Client: The target is the archaeal molybdopterin synthase sulfur carrier subunit: MGEEGATNAVKFTVLLFGPLAEKFGTKTLEFPLQVGSTIQDLAERMQIAEMLDNGMKVALNGEFCSPDVEIPDASEIAFLPPVSGG

The starting design is a 93-residue minibinder: GPFDGFNLKNLTGDKLIEYLKEIPKYIGSKEAIKLVEEYAPKIEKAFKSKYYKKVQKRAKGFLKYLIGMSKKELKQLSKEDWEKILRMILKKD

Backbone model:
């Protein structure tokens, strides 16, 4: 565990659903990022940012939200596949 | 759509359990129905707790997400995906 991580990073869990879970081969990841990082920044680091442009949904601690939201420490970030609508 | 009869206003634990079973019933997923039944006591407890409003808000969000999915999209949700949804709804902050 890095001391630098404790001072300049947030730790959180990434939950992946459906095809996203298949793409990464795991359905839950722990992931540190710099303090101040957004869900958009996380998607960029995971190389899935284009999916946000294609309707991927995000939830923070069970509440759907914008990817522009800053990630709090000790949170859960869910990436959910887009919906075609009813 | 197939879930136009869902009323998410003033959502109760009993209605949440009912709706979360009807969605996988529509796609024929006995496995997901069973999972919701296993979680039913936790849902009932959560809706009687101090955290009722937060649980209700999360549940409404996930129900809106799920009812917007096509049948094909719903079939792509694994048992683990259903369990993650249930856990996120019931998450204690």
């Amino acid at each position: 565990m890095g001391e630098e991580g404790a001072t300049n990073a947030v730790k959180f869990t990434v939950l992946l659903f459906g095809p996203l879970a298949e793409k990464f081969g795991t359905k839950t990841l722990e992931f540190p990022l710099q303090v101040g990082s957004t869900i958009q920044d996380l998607a960029e680091r995971m190389q899935i940012a284009e999916m946000l442009d294609n309707g991927m949904k995000v939830a923070l601690n069970g509440e759907f939200c914008s990817p522009d939201v800053e990630i709090p420490d000790a949170s859960e970030i869910a990436f959910l596949p887009p919906v075609s609508g009813g | 759509g197939p879930f136009d009869g869902f009323n998410l206003k003033n959502l109760t634990g009993d209605k949440l359990i009912e709706y979360l079973k009807e969605i996988p019933k529509y796609i024929g997923s006995k496995e997901a129905i069973k999972l919701v039944e296993e979680y039913a006591p936790k849902i009932e407890k959560a809706f009687k707790s101090k955290y009722y409003k937060k649980v209700q808000k999360r549940a409404k969000g996930f129900l809106k997400y799920l009812i917007g999915m096509s049948k094909k999209e719903l079939k792509q949700l694994s048992k683990e995906d259903w369990e993650k949804i249930l856990r996120m709804i019931l998450k204690k902050d």

Where do they meet?

Consultant: Binder helix 3 lies against target G62, E63, F64 and L80. Helix 4 meets the target's tail at V83 and S84, while helix 5 covers its strand residues L15 and F17. All structures and outcomes here are predictions, with no affinity measurements behind them.

Client: Each round is compared with the baseline, the best design so far. What does D81→T do in helix 5?

Consultant: It is predicted to impair binding severely. Aspartate rests against target F17 and hydrogen-bonds to the G18 backbone; with threonine, no reliable binding arrangement emerges. The carboxylate probably helps anchor this helix, and D81 stays.

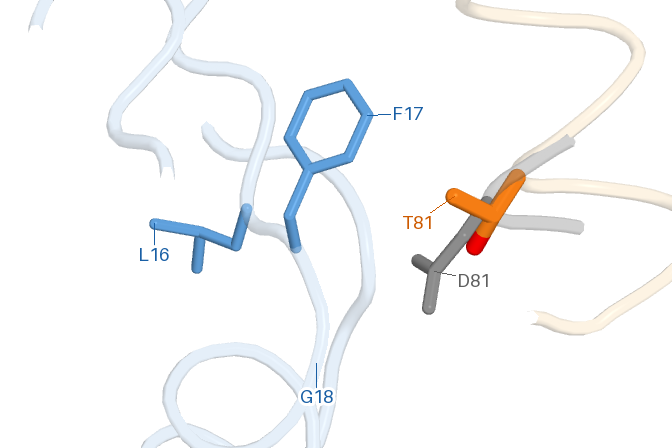
D81→T beside target L16, F17 and G18, with the old side chain gray, the new orange and target residues blue. Throughout, dashed lines are the polar contacts of just the one model drawn; the description keeps to bonds found in a majority of the models.

Client: And R58→Y with Y65→M, in helix 3?

Consultant: The pair ranks far lower and is dropped. R58 hydrogen-bonds to target N61's backbone, while Y65 nestles among target K57, F64, L80 and V83 and bonds to P81's backbone. The variant's placement is uncertain, and neither mutation can be blamed alone.

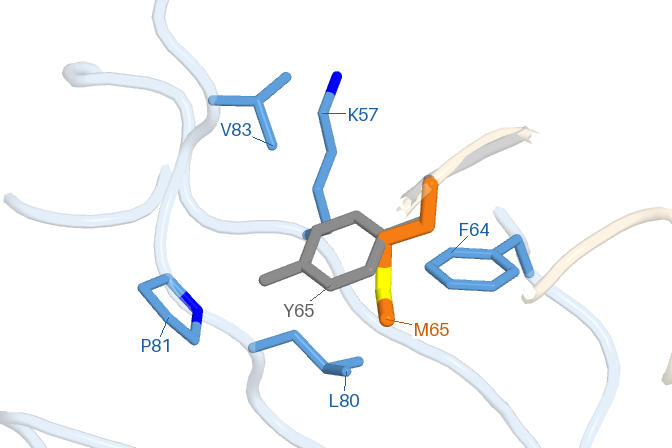
Y65→M overlaid on the baseline pose, near target F64, L80 and P81.

Client: What about M69→I, in the loop after helix 3?

Consultant: Predicted affinity is much lower, so M69 remains. Both side chains touch target V83, but binder G68 loses its backbone hydrogen bond to target G85, even as binder F62 reaches target L80. Isoleucine's branching near the backbone may shift the loop.

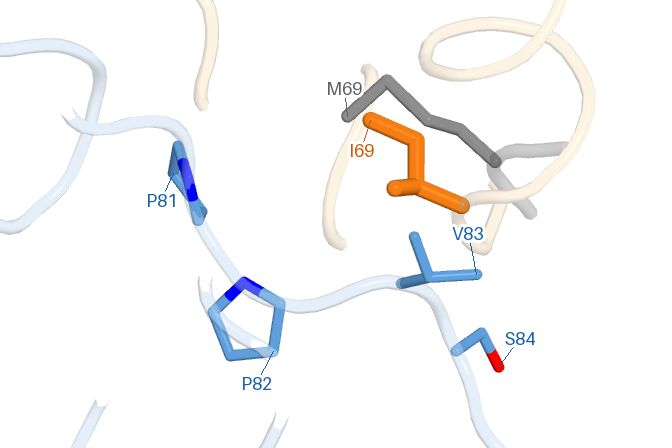
M69→I beside target P81 through S84.

Client: How does Y65→L fare alone?

Consultant: It ranks far lower, and tyrosine stays. The complex no longer models convincingly. Leucine is hydrophobic but lacks the ring and hydroxyl that seem to let tyrosine span target F64, L80 and V83 while bonding to P81.

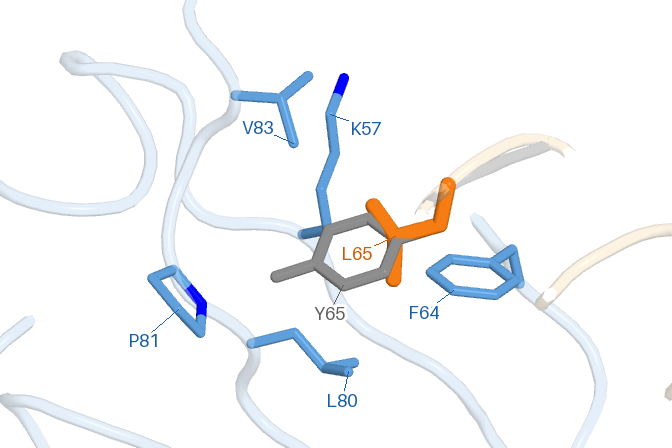
Y65→L overlaid on the baseline pose, near target F64, P81 and V83.

Client: Suppose G68→K, in helix 3, accompanies K91→R, in the terminal loop?

Consultant: Predicted binding is improved, and both enter the baseline. K68 keeps the backbone bond to target G85 and adds packing against V83 and G85. Where K91 simply touches target N61 and E76, arginine hydrogen-bonds to N61 and the A74 backbone and forms a salt bridge with E76. Either mutation, or both, could be responsible.

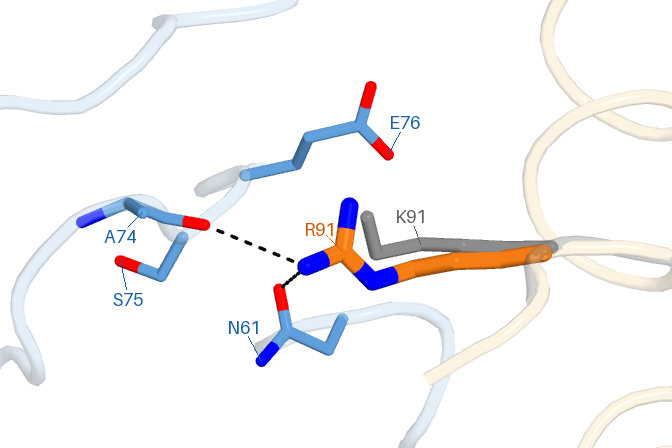
K91→R with target N61, A74 and E76.

Client: What happens with D81→P?

Consultant: Predicted binding is sharply reduced, so D81 stays. Proline only grazes target K27, giving up the F17 contact and G18 hydrogen bond. As with threonine, the missing carboxylate is a likely cause.

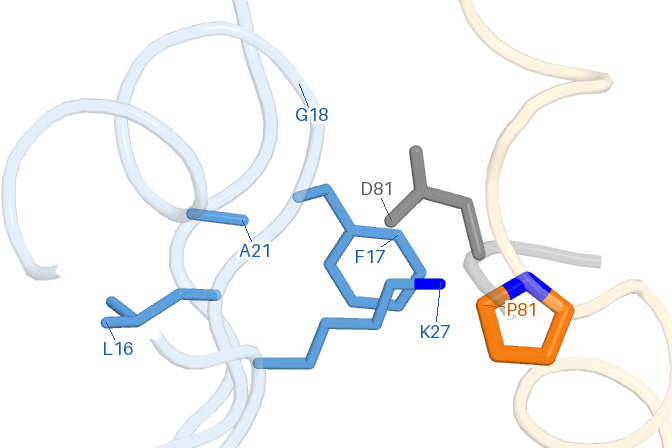
D81→P near target F17, G18 and K27.

Client: And K84→T, a turn along helix 5?

Consultant: It ranks higher and is carried forward. Lysine's hydrogen bond to target L16's backbone goes, but threonine touches L15 as well as F17. Binder E80 now meets target K27, and D81 forms a salt bridge with it. Removing a nearby positive charge may favor that pairing.

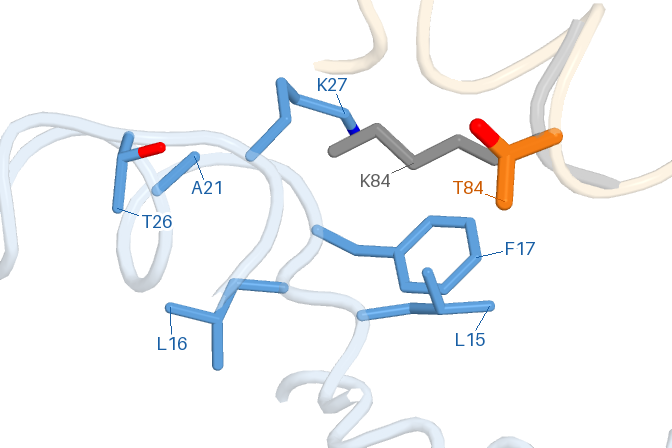
K84→T among target L15, L16, F17 and K27.

Client: What of T84→V with R87→M, in the same helix?

Consultant: Predicted affinity is far lower, and neither is kept. Valine retains threonine's contacts with target L15 and F17, while methionine loses arginine's glancing contact with target E76. These small differences don't explain so large a drop.

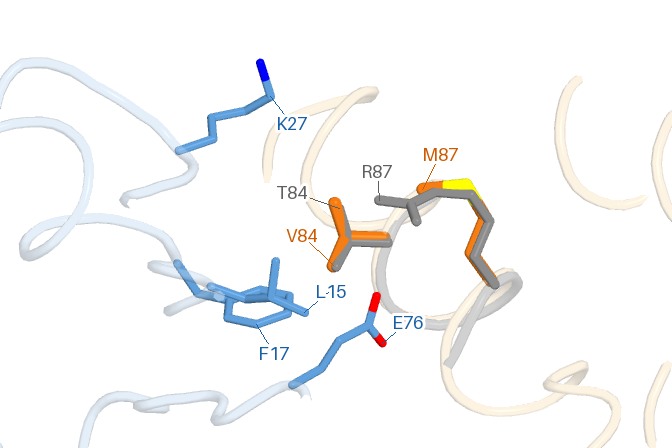
T84→V and R87→M with target L15, F17 and E76.

Client: How does M88→L, also in helix 5, compare?

Consultant: It is predicted to improve binding and joins the baseline. Leucine still meets target L15 and G62, trading N61 and A78 for E76. Binder R58 also exchanges its bond to target N61 for contact with E63. The less flexible leucine may fit this patch more readily.

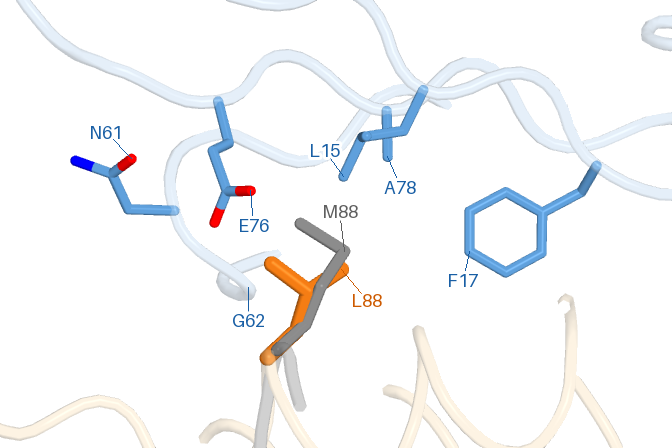
M88→L among target L15, G62, E76 and A78.

Client: And the binder's K57→F, in helix 3?

Consultant: Predicted binding is essentially unchanged, so lysine remains. Phenylalanine still lies against target E63 without the salt bridge, and binder R58 regains its bond to target N61. That salt bridge appears dispensable.

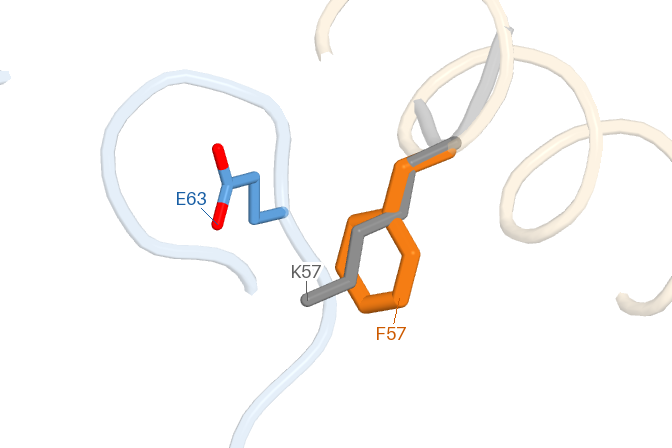
Binder K57→F beside target E63.

Client: What does a round combining K68→S and L88→M give?

Consultant: It ranks lower, leaving K68 and L88 in place. Serine merely brushes target V83, whereas lysine lies along V83, G85 and G86 with a backbone bond to G85. Methionine resumes its earlier contacts. Having already ranked below leucine, it may account for the decline, so serine's share is unclear.

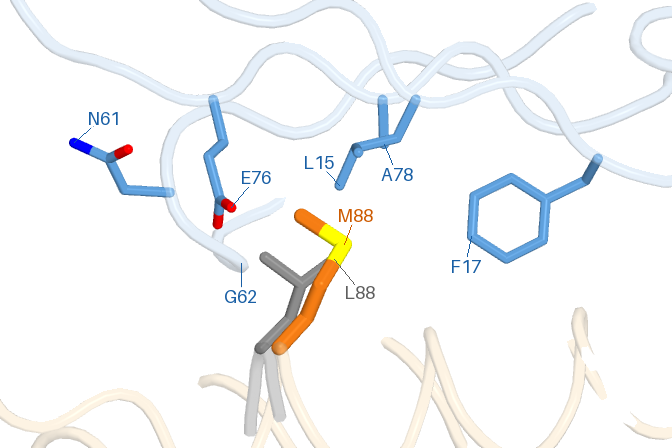
L88→M among target L15, N61, G62 and A78.

Client: What about L77→Y, in the loop before helix 5?

Consultant: It ranks about the same and is not adopted. Leucine has no consistent partner on the target, while tyrosine reaches its F17 and G18. Extra contact need not raise predicted affinity.

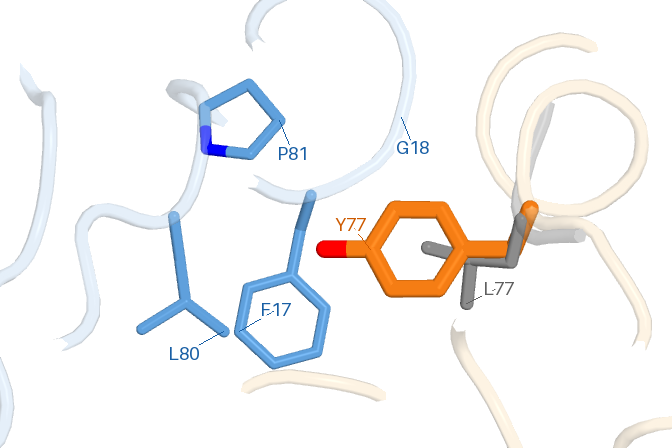
L77→Y near target F17 and G18.

Client: And F62→H, in helix 3?

Consultant: It is predicted to impair binding greatly, so F62 stays. Phenylalanine covers target G62 and F64, whereas the histidine variant cannot be placed with confidence. A smaller, more polar ring probably suits that surface poorly.

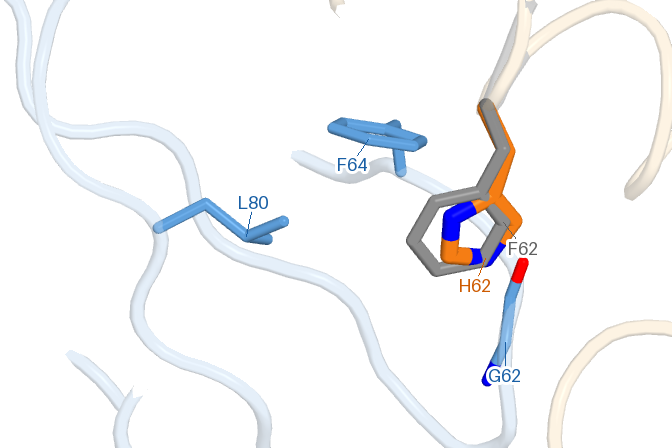
F62→H overlaid on the baseline pose, near target G62, F64 and L80.

Client: How do Y65→M and D81→M do together?

Consultant: They rank far lower and are discarded. No dependable complex emerges. Methionine can reproduce neither Y65's aromatic packing and bond to target P81 nor D81's polar links to target G18 and K27, though this round cannot separate those losses.

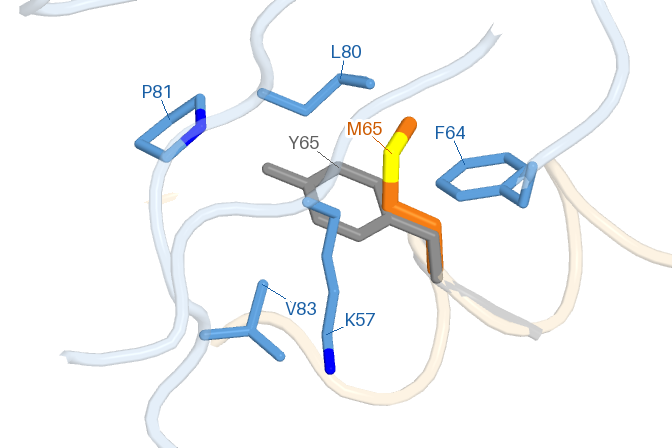
Y65→M superimposed on the baseline pose, near target K57, F64 and P81.

Client: What about R58→Y with E73→T, the latter in helix 4?

Consultant: Predicted binding is greatly reduced, and the baseline holds. Tyrosine keeps arginine's contacts with target G62 and E63. Threonine only skims target P81 and P82, losing glutamate's V83 contact and hydrogen bonds to S84, and binder K68 lets go of target G85. A loosened tail is a plausible cause, but R58→Y is never tested alone and may contribute.

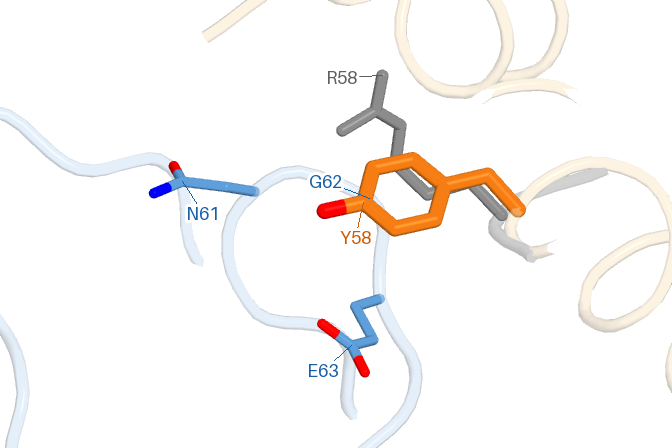
R58→Y beside target N61, G62 and E63.

Client: And K54→R, in helix 3, with T84→N?

Consultant: Predicted affinity is about level, so neither is retained. Either residue at binder position 54 scarcely reaches target E63. Asparagine keeps threonine's contact with target F17 and also touches L15, suggesting that another small polar residue is tolerated.

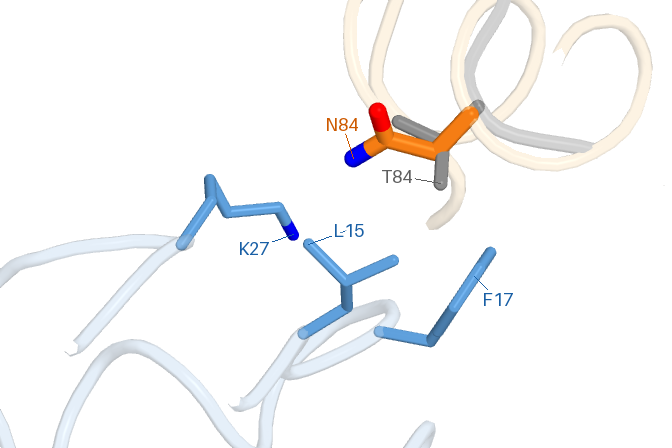
T84→N with target L15, F17 and K27.

Client: Which design ranks best overall?

Consultant: The one carrying G68→K, K84→T, M88→L and K91→R, which ranks far higher than the start: GPFDGFNLKNLTGDKLIEYLKEIPKYIGSKEAIKLVEEYAPKIEKAFKSKYYKKVQKRAKGFLKYLIKMSKKELKQLSKEDWETILRLILRKD

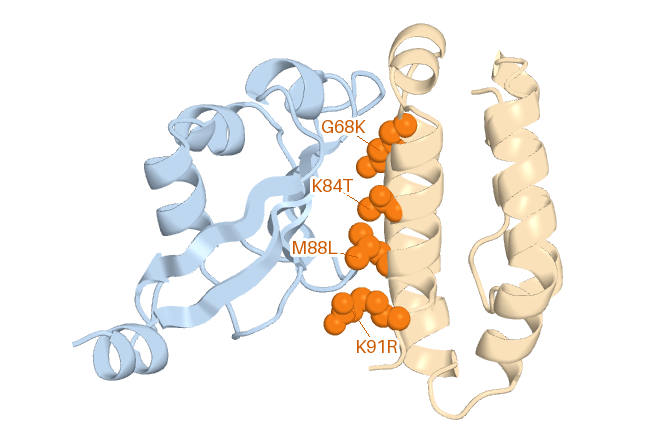
The final complex, target pale blue and binder pale orange, with side chains that differ from the start as orange spheres.

Client: So what does this target want from a binder?

Consultant: The predictions favor aromatic residues on helix 3: F62 over target G62 and F64, and Y65 against target F64, L80 and V83, bonding to P81's backbone. Along the target's tail, they favor binder M69 beside V83, with K68 and E73 hydrogen-bonding to target G85 and S84, though the evidence for those two comes from paired mutations.

On helix 5, they favor aspartate at 81 for target G18 and K27, a small polar residue at 84 over target F17, and leucine at 88 against target L15. Binder R87 and R91 both pair with target E76 in the final model, but their individual value is untested. Binder positions 54, 57 and 77 look more forgiving.

The predictions argue against histidine at 62, leucine at 65, isoleucine at 69 and losing the carboxylate at 81. Even a swap between hydrophobic residues can be costly where shape and hydrogen bonds to the target's backbone appear to work together.